# Nanobody Mutants Against a 3-Hydroxyacyl-ACP Dehydratase

The target is a 3-hydroxyacyl-ACP dehydratase from an unclassified member of the Bacteroidota.

Target sequence: MLINDLYKYNIISKTDSEIRASIILNKDNLIYKGHFPNIPITPGVCQILIIKEILKKELKINLMIELLSEVKFLAMHNPLEKAQIESIINYKYTDTGRISVTGLLYSDEIKYLKFKGEFK

Starting nanobody, numbered straight along the chain: QVQLVETGGGLVQPGGSLRLSCAASGFIFGLYNFGWARQVPGKGLEWVSYIWPNGNAYYQDSVKGRFTISRDNAKSTVYLQMNSLKPEDTAVYYCATPSIDLDTGPPGISWGQGTQVTVSS

This is the structural model for those sequences.
Amino acid sequence: MLINDLYKYNIISKTDSEIRASIILNKDNLIYKGHFPNIPITPGVCQILIIKEILKKELKINLMIELLSEVKFLAMHNPLEKAQIESIINYKYTDTGRISVTGLLYSDEIKYLKFKGEFK
Amino acid sequence: QVQLVETGGGLVQPGGSLRLSCAASGFIFGLYNFGWARQVPGKGLEWVSYIWPNGNAYYQDSVKGRFTISRDNAKSTVYLQMNSLKPEDTAVYYCATPSIDLDTGPPGISWGQGTQVTVSS
Repeated sequence: MLINDLYKYNIISKTDSEIRASIILNKDNLIYKGHFPNIPITPGVCQILIIKEILKKELKINLMIELLSEVKFLAMHNPLEKAQIESIINYKYTDTGRISVTGLLYSDEIKYLKFKGEFK
Repeated sequence: QVQLVETGGGLVQPGGSLRLSCAASGFIFGLYNFGWARQVPGKGLEWVSYIWPNGNAYYQDSVKGRFTISRDNAKSTVYLQMNSLKPEDTAVYYCATPSIDLDTGPPGISWGQGTQVTVSS
């Protein structure tokens, strides 16, 4: 789990179909020494996992990635430049009992990640 | 388990070229950032280049214009084309990627075993 290791989060708002969260990255996390030496960059897979973990915890369910579609890595995130970022997570249950998710990570006008996926 | 295997190092004269390969296995290759770092004798690790999943590439200033990082998702392989090599490029070159299982894994970095590049007359 990355919660309380790589990041902490607070809920800005939560509805039956949308979660907005504030995320603070731990710039001193050991992952940044290897990714990459002298230039810390939040790994793209960590960004996807942050959204999954927030959704899992807020819905109080187990989630597994079934399908990731439309994954777009837009800008690099450097926690030394911007430690606090935000997420918008849109979700709904499908006819098959899966959860359709659209996730966004951003700060001000900079977007880092957009993806669409299904979780079960 | 994430595994990275570097190949393509060797001895080359100044001005020469080498192409390093990093074969990756054990994960969904297309979602991962990859980087090359090098260990210069008597110094610490320094980054050389990294490549984002969308193909965007970044380089340290000393190699910019001479080195090109690329990826082949079909072969699960990252490359570093090194042209106009200089004696100061002599180092062990390592490939690196986050070692994260999207469903269960703790965060970490996977490194290959390294491949020696020696630039000497």

Every structure and binding effect below is computed, not measured; plausible as they are, treat them as predictions.

## L31V + P98A + D101F

Is L31V + P98A + D101F a neutral change as far as binding goes?

No, it's predicted to be strongly detrimental, so the start remains the best design so far. In the start, L31 in CDR1 lies against the target's L68 and V71. P98 in CDR3 touches the target's H35, P43 and V45, and D101, also in CDR3, only brushes L49. The model finds no dependable placement for the mutant, so its new contacts can't be read. Two replacements shrink nonpolar side chains, which may cost contact, but the three effects can't be separated.

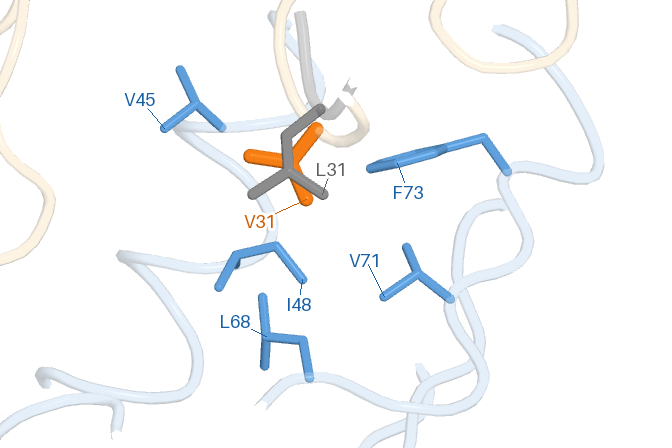
L31V in close-up, with the old side chain gray, the new one orange, and the target's V45, I48, L68, V71 and F73 blue. Each close-up shows one of several predicted models, with close polar atoms joined by dashes; only those that persist from model to model count as bonds in the text.

## W52Y + D101S + P107A

What would you expect if W52Y + D101S + P107A were applied to the starting binder and then tested against the target?

Expect much stronger binding, according to the model; all three replacements carry forward. In CDR2, Y52 keeps W52's contacts with the target's I41, F73 and M76 and adds a hydrogen bond to Q47. In CDR3, S101 has no lasting contact, while A107 touches I31 where P107 touched L2. Nearby, L31 gains a backbone-to-backbone hydrogen bond with the target's V45. Tyrosine is both aromatic and polar, which may suit this mixed spot, though no single replacement can claim the gain.

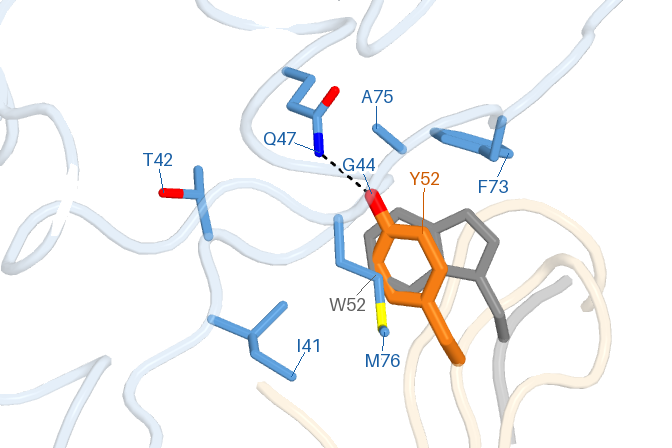
W52Y in close-up, with the target's I41, T42, G44, Q47, F73, A75 and M76.

## N33M + N54I + L102Y

For binding to the target, is the N33M + N54I + L102Y variant an upgrade or a downgrade?

A large downgrade, by prediction, and the best design so far is unchanged. There, N33 in CDR1 touches the target's P43 and its side chain hydrogen-bonds to the backbone of G44. N54 in CDR2 does likewise with the backbone of F73 and L74, and L102 in CDR3 rests on L49. The mutant gets no trustworthy pose. Methionine and isoleucine side chains can't form hydrogen bonds like asparagine's, a likely but unproven part of the loss.

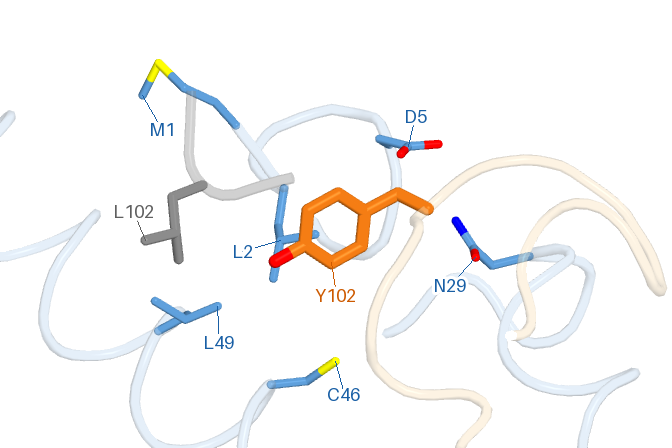
L102Y in close-up, the mutant laid onto the earlier design's pose, with the target's M1, L2, D5, N29, C46 and L49.

## L31I + N54E + L102A

Quick sanity check on L31I + N54E + L102A: gain, loss, or wash?

Loss, and a large one, in the model's view; the best design so far stands. I31 still touches the target's V45 and L68 but gives up I48, F73 and the backbone hydrogen bond with V45. E54 keeps its hydrogen bond to F73's backbone, loses the one to L74's, and reaches V71 and K72. A102 has no steady contact, and Y52 loses its hydrogen bond to Q47. Alanine's small side chain probably explains the gap at 102, but not necessarily the whole result.

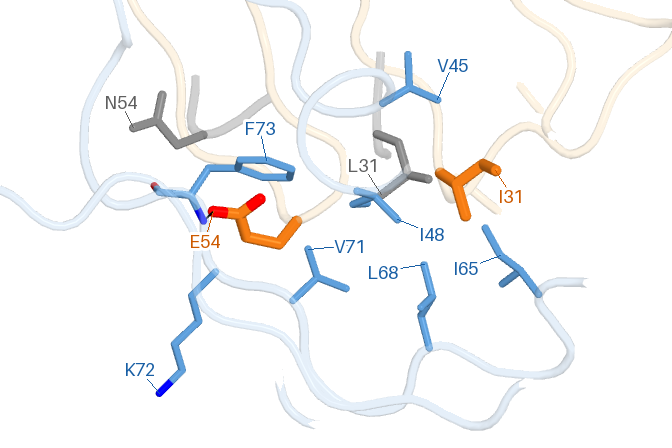
L31I and N54E in close-up, with the target's V45, I48, I65, L68, V71, K72 and F73.

## Y32R + D103S + A107L

Is the Y32R + D103S + A107L variant predicted to bind the target more strongly?

No, it appears to bind far more weakly, and none of it is kept. In the best design so far, Y32 in CDR1 lies against the target's V45, and A107 in CDR3 touches I31. D103, also in CDR3, has no steady partner in this pose. The mutant's own pose is too uncertain to interpret. Arginine would bring charge to nonpolar V45, a plausible problem, but the replacements came together.

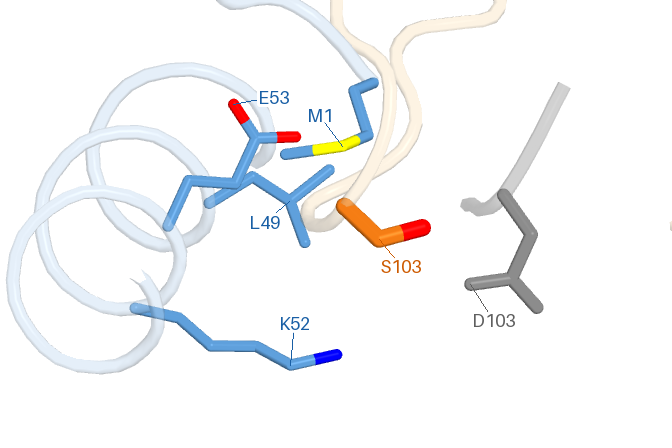
D103S in close-up, the mutant laid onto the earlier design's pose, with the target's M1, L49, K52 and E53.

## Y32F + P98Q + I109D

Classify the Y32F + P98Q + I109D variant as affinity-enhancing, affinity-reducing, or neutral toward the target.

Strongly affinity-reducing, as modelled; the best design so far holds. F32 loses Y32's contact with the target's V45. In CDR3, Q98 swaps P98's contacts with I31 and P43 for a hydrogen bond to I31's backbone, and D109 swaps I109's contact with G34 for a hydrogen bond to H35. N33 also leaves P43. Perhaps the new polar links don't repay the lost nonpolar contact.

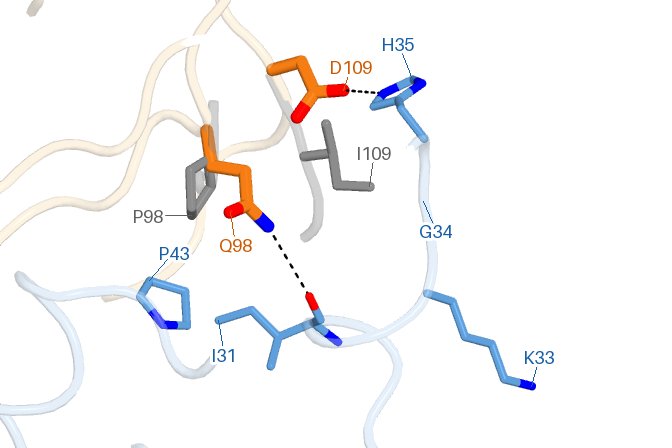
P98Q and I109D in close-up, with the target's I31, K33, G34, H35 and P43.

## N33D

Is N33D a neutral change as far as binding goes?

No, it's beneficial by prediction, and D33 joins the best design so far. The residue's own contacts are unchanged: it touches the target's P43, and its side chain hydrogen-bonds to G44's backbone. Around it, L31 gains V71 and Y52 gains a hydrogen bond to A75's backbone, while Y50 loses one to H35 and N54 loses one to L74's backbone. A charged side chain can hydrogen-bond more strongly than a neutral one, which may be the difference, though the contacts don't settle it.

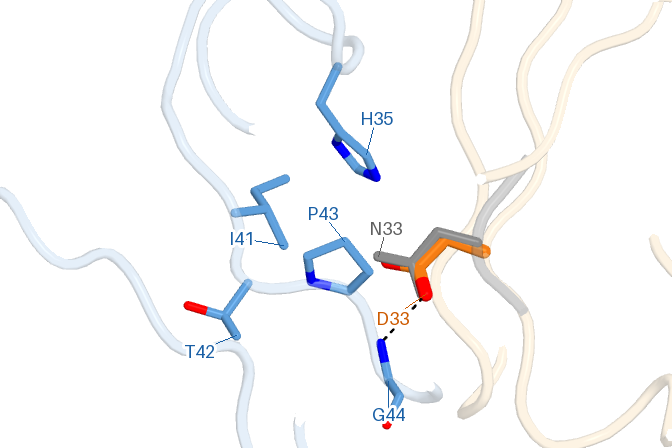
N33D in close-up, with the target's H35, I41, T42, P43 and G44.

## P53T

What would you expect if P53T were applied to the binder and then tested against the target?

Expect much weaker binding, likely; P53 stays. T53 in CDR2 still touches the target's F73, just as P53 did, so its direct contact doesn't explain the drop. Other contacts go: L31 with V71, D33 with P43, and Y52's hydrogen bond to Q47. Proline is more rigid than threonine, so the loop may hold its shape less well, but that is inference.

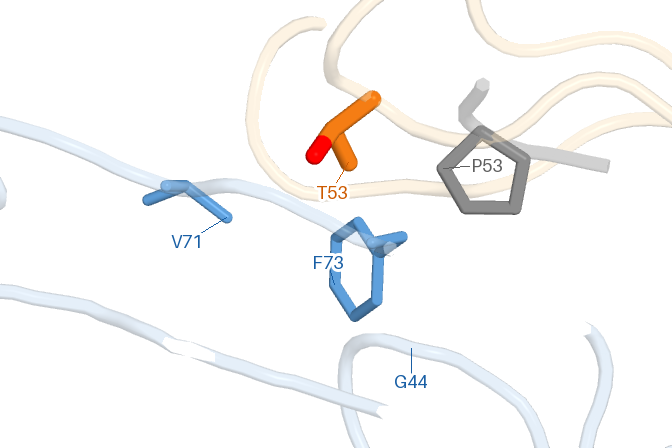
P53T in close-up, with the target's G44, V71 and F73.

## P53T + P98L + I100V

For binding to the target, is the P53T + P98L + I100V variant an upgrade or a downgrade?

A steep downgrade, the model suggests, leaving the best design so far in place. T53 again keeps F73, and L98 holds the target's P43 while adding I31. V100 in CDR3 keeps V45 but loses C46, which I100 reached; valine's shorter side chain may be why. N54 also loses its hydrogen bond to F73's backbone. P53T alone is already predicted to do great harm, so the other two replacements can't be judged here.

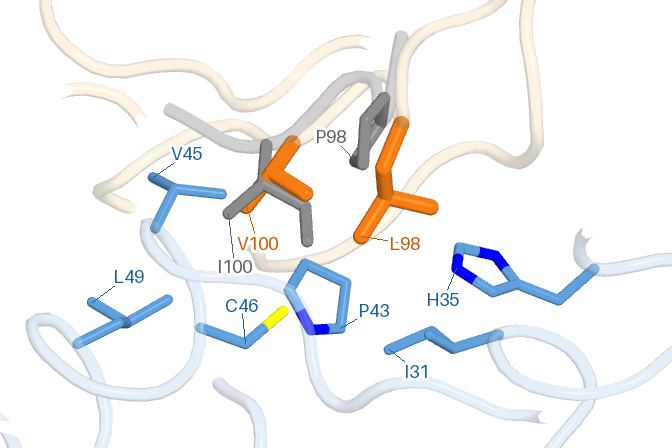
P98L and I100V in close-up, with the target's I31, H35, P43, V45, C46 and L49.

## I28P + L31F + D33E

Quick sanity check on I28P + L31F + D33E: gain, loss, or wash?

A heavy loss, if the prediction holds, and the best design so far is untouched. P28 in CDR1 drops I28's faint contact with the target's L68. F31 keeps L68, V71 and F73 but loses V45, I48 and the backbone hydrogen bond with V45. E33 retains D33's contacts with P43 and G44's backbone. Phenylalanine's bulk may fit worse than leucine at 31, though the edits aren't isolated.

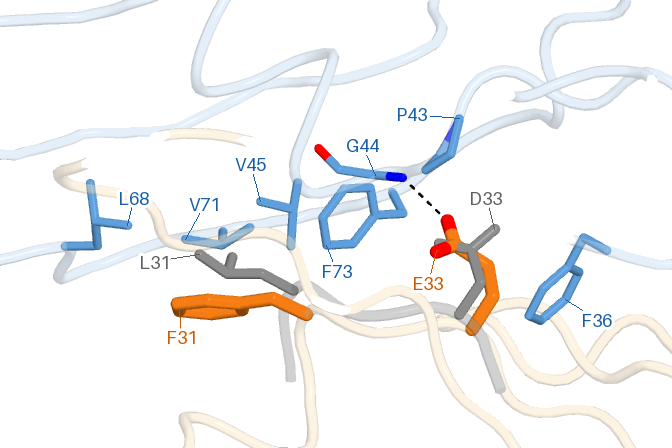
L31F and D33E in close-up, with the target's F36, P43, G44, V45, L68, V71 and F73.

## Y50E + P53V + L102I

Is the Y50E + P53V + L102I variant predicted to bind the target more strongly?

No, it appears to bind far more weakly, so all three are dropped. Y50 in CDR2 touches the target's H35, F36, P37 and I41; E50 keeps only F36. V53 holds F73 and adds G44. I102 keeps I65 and gains L49, but loses V45, I48 and the hydrogen bond L102's backbone made to K52. Glutamate's charge and lack of an aromatic ring probably suit the Y50 site poorly, though the blame is shared.

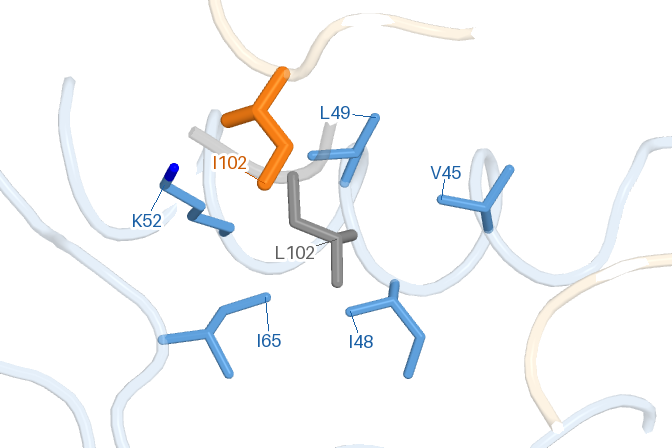
L102I in close-up, with the target's V45, I48, L49, K52 and I65.

## N54S

Classify the N54S variant as affinity-enhancing, affinity-reducing, or neutral toward the target.

Strongly affinity-reducing, by computation; N54 is retained. S54 still touches the target's F73 and adds V71, but it lacks N54's side-chain hydrogen bond to F73's backbone. L31 also loses its backbone hydrogen bond with V45, while D33 gains a hydrogen bond to V45's backbone. Serine is shorter than asparagine, so it may simply not reach.

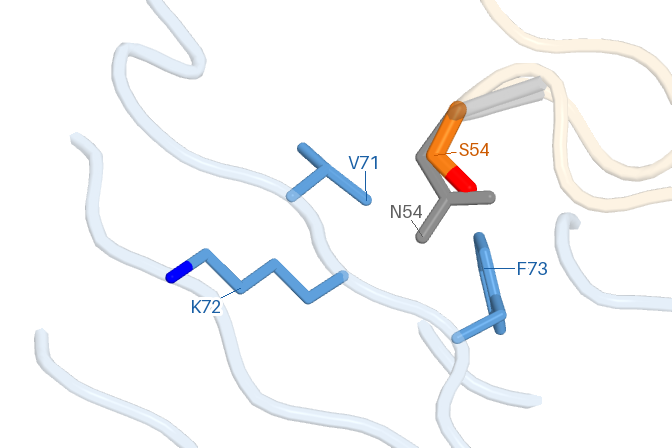
N54S in close-up, the old binder laid onto the new pose, with the target's V71, K72 and F73.

## Y58P

Is Y58P a neutral change as far as binding goes?

No, it's expected to be plainly detrimental, and the best design so far keeps Y58. This CDR2 residue touches the target's P37 and M76, whereas P58 only grazes F36. I100 picks up L49, but L102 loses I48. Losing the large aromatic side chain is the likely cost.

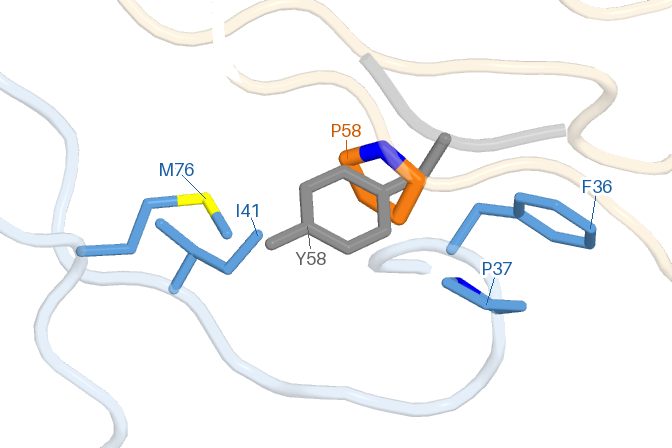
Y58P in close-up, with the target's F36, P37, I41 and M76.

## Y32H + Y58R + G105A

What would you expect if Y32H + Y58R + G105A were applied to the binder and then tested against the target?

Expect weaker binding, a plain drop by prediction; the best design so far remains. H32 keeps the target's V45. R58 has only faint contact with I39, I41 and M76, and A105 in CDR3 trades a light touch on L49 for one on M1. Y52 loses its hydrogen bond to A75's backbone, though N54 gains one to L74's. Charged arginine seems a poor match for the nonpolar side chains near 58, but the replacements aren't separated.

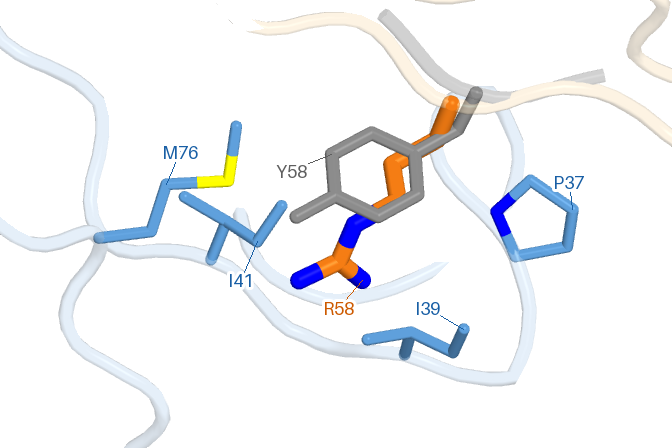
Y58R in close-up, with the target's P37, I39, I41 and M76.

## D103L

For binding to the target, is the D103L variant an upgrade or a downgrade?

A large downgrade, as computed, so D103 stays. In the best design so far, D103 forms a salt bridge with the target's K52; L103 has no steady contact. L31 also loses V45, F73 and its backbone hydrogen bond with V45. Leucine has no charge to pair with lysine, which probably accounts for much of the drop.

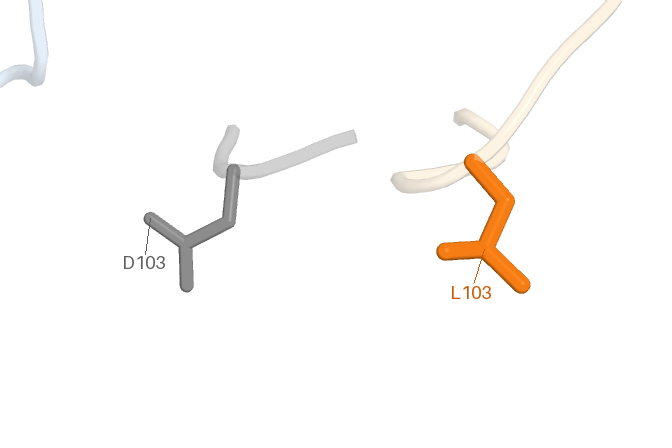
D103L in close-up, the old binder laid onto the new pose, with no target residue close enough to be drawn.

## Y32D + Y50W + N54Q

Quick sanity check on Y32D + Y50W + N54Q: gain, loss, or wash?

Loss, predicted to be large; the best design so far is kept. D32 loses the target's V45. W50 keeps H35, F36 and I41 but not P37. Q54 keeps F73 and the hydrogen bond to its backbone, and adds K72. L31 loses its backbone hydrogen bond with V45, while Y52 gains one to T42's backbone. A charge facing nonpolar V45 is a reasonable suspect, but this mutant can't prove it.

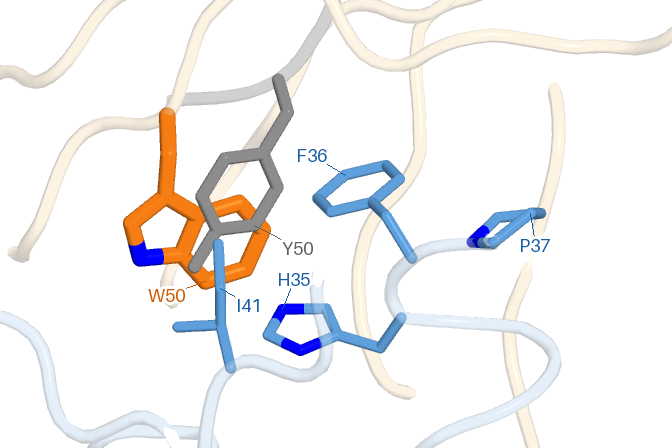
Y50W in close-up, with the target's H35, F36, P37 and I41.

## Y52Q + L102V + D103G

Is the Y52Q + L102V + D103G variant predicted to bind the target more strongly?

No, it appears comparable, and the best design so far isn't replaced. Q52 keeps only the target's F73, losing both of Y52's hydrogen bonds. V102 has no steady contact, and G103 gives up the salt bridge with K52 for a faint touch on M1. The whole pose shifts: L31 gains I65, and D33 gains G44 and a hydrogen bond to V45's backbone. These may compensate, but the contacts don't really explain so even a result.

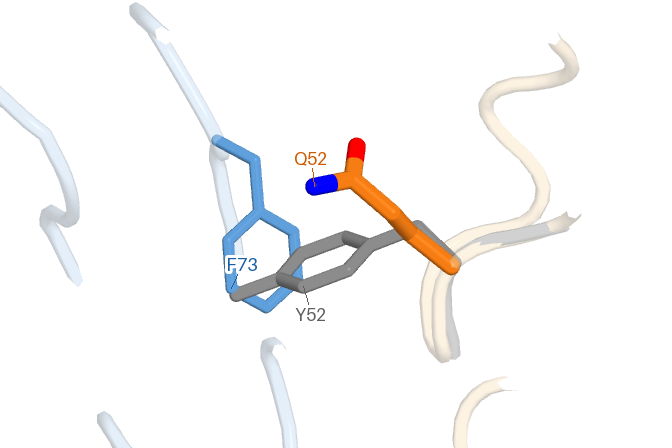
Y52Q in close-up, the old binder laid onto the new pose, with the target's F73.

## Y32D

Classify the Y32D variant as affinity-enhancing, affinity-reducing, or neutral toward the target.

Strongly affinity-reducing, the model indicates, and Y32 is kept. Here the replacement stands alone: D32 loses the target's V45, the pose shifts, and L31 loses V71, F73 and its backbone hydrogen bond with V45. New hydrogen bonds from N56 to F73's backbone and Y58 to A75's don't appear to make up for it. Aspartate's charge is probably unwelcome beside nonpolar V45.

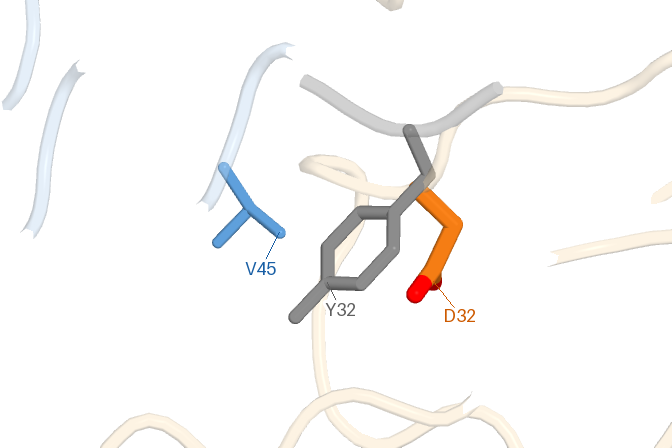
Y32D in close-up, with the target's V45.

## The best design, and what this target wants

The best design overall is the start plus W52Y, D101S, P107A and N33D, predicted to bind far more strongly than the start. Its modelled interface earns only moderate confidence.

Final sequence: QVQLVETGGGLVQPGGSLRLSCAASGFIFGLYDFGWARQVPGKGLEWVSYIYPNGNAYYQDSVKGRFTISRDNAKSTVYLQMNSLKPEDTAVYYCATPSISLDTGPAGISWGQGTQVTVSS

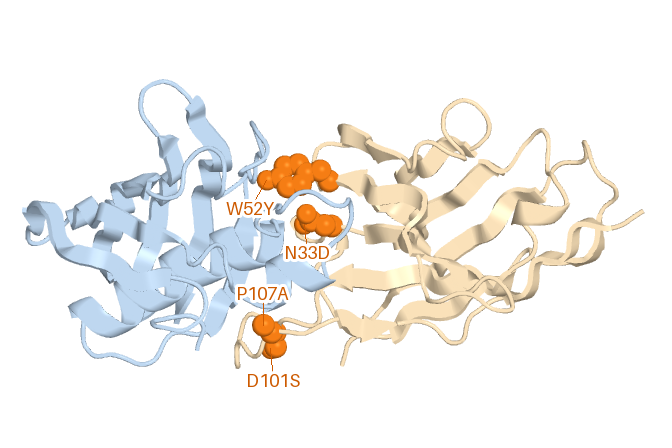
The whole final complex, target pale blue and binder pale orange, with the side chains that differ from the start as orange spheres.

The predictions favor an aromatic residue at 32 against the target's V45. Aspartate fails there alone; phenylalanine, histidine and arginine appear only in losing combinations, so tyrosine is the safest choice. At 31, they favor leucine among V45, I48, L68, V71 and F73, though its replacements were never tested alone.

At 33, aspartate beats asparagine for meeting G44's backbone. At 54, asparagine is favored over serine for F73's backbone. Keep proline at 53 and tyrosine at 58, since P53T and Y58P each do harm alone. Tyrosine at 50 also looks sound beside H35, F36, P37 and I41, with less certainty.

Tyrosine at 52 belongs to the best design, but Y52Q sits in a mutant of comparable predicted strength, so it isn't strictly required. That same mutant tempers the case for leucine at 102 and for the D103 salt bridge with K52, even though D103L alone is very costly. In CDR3, nonpolar P98 and I100 are reasonable to keep near P43, V45 and C46, but neither was isolated.

Above all, avoid putting charge against the target's nonpolar surface, trading away side chains that hydrogen-bond to its backbone, or assuming that a preserved contact means preserved binding.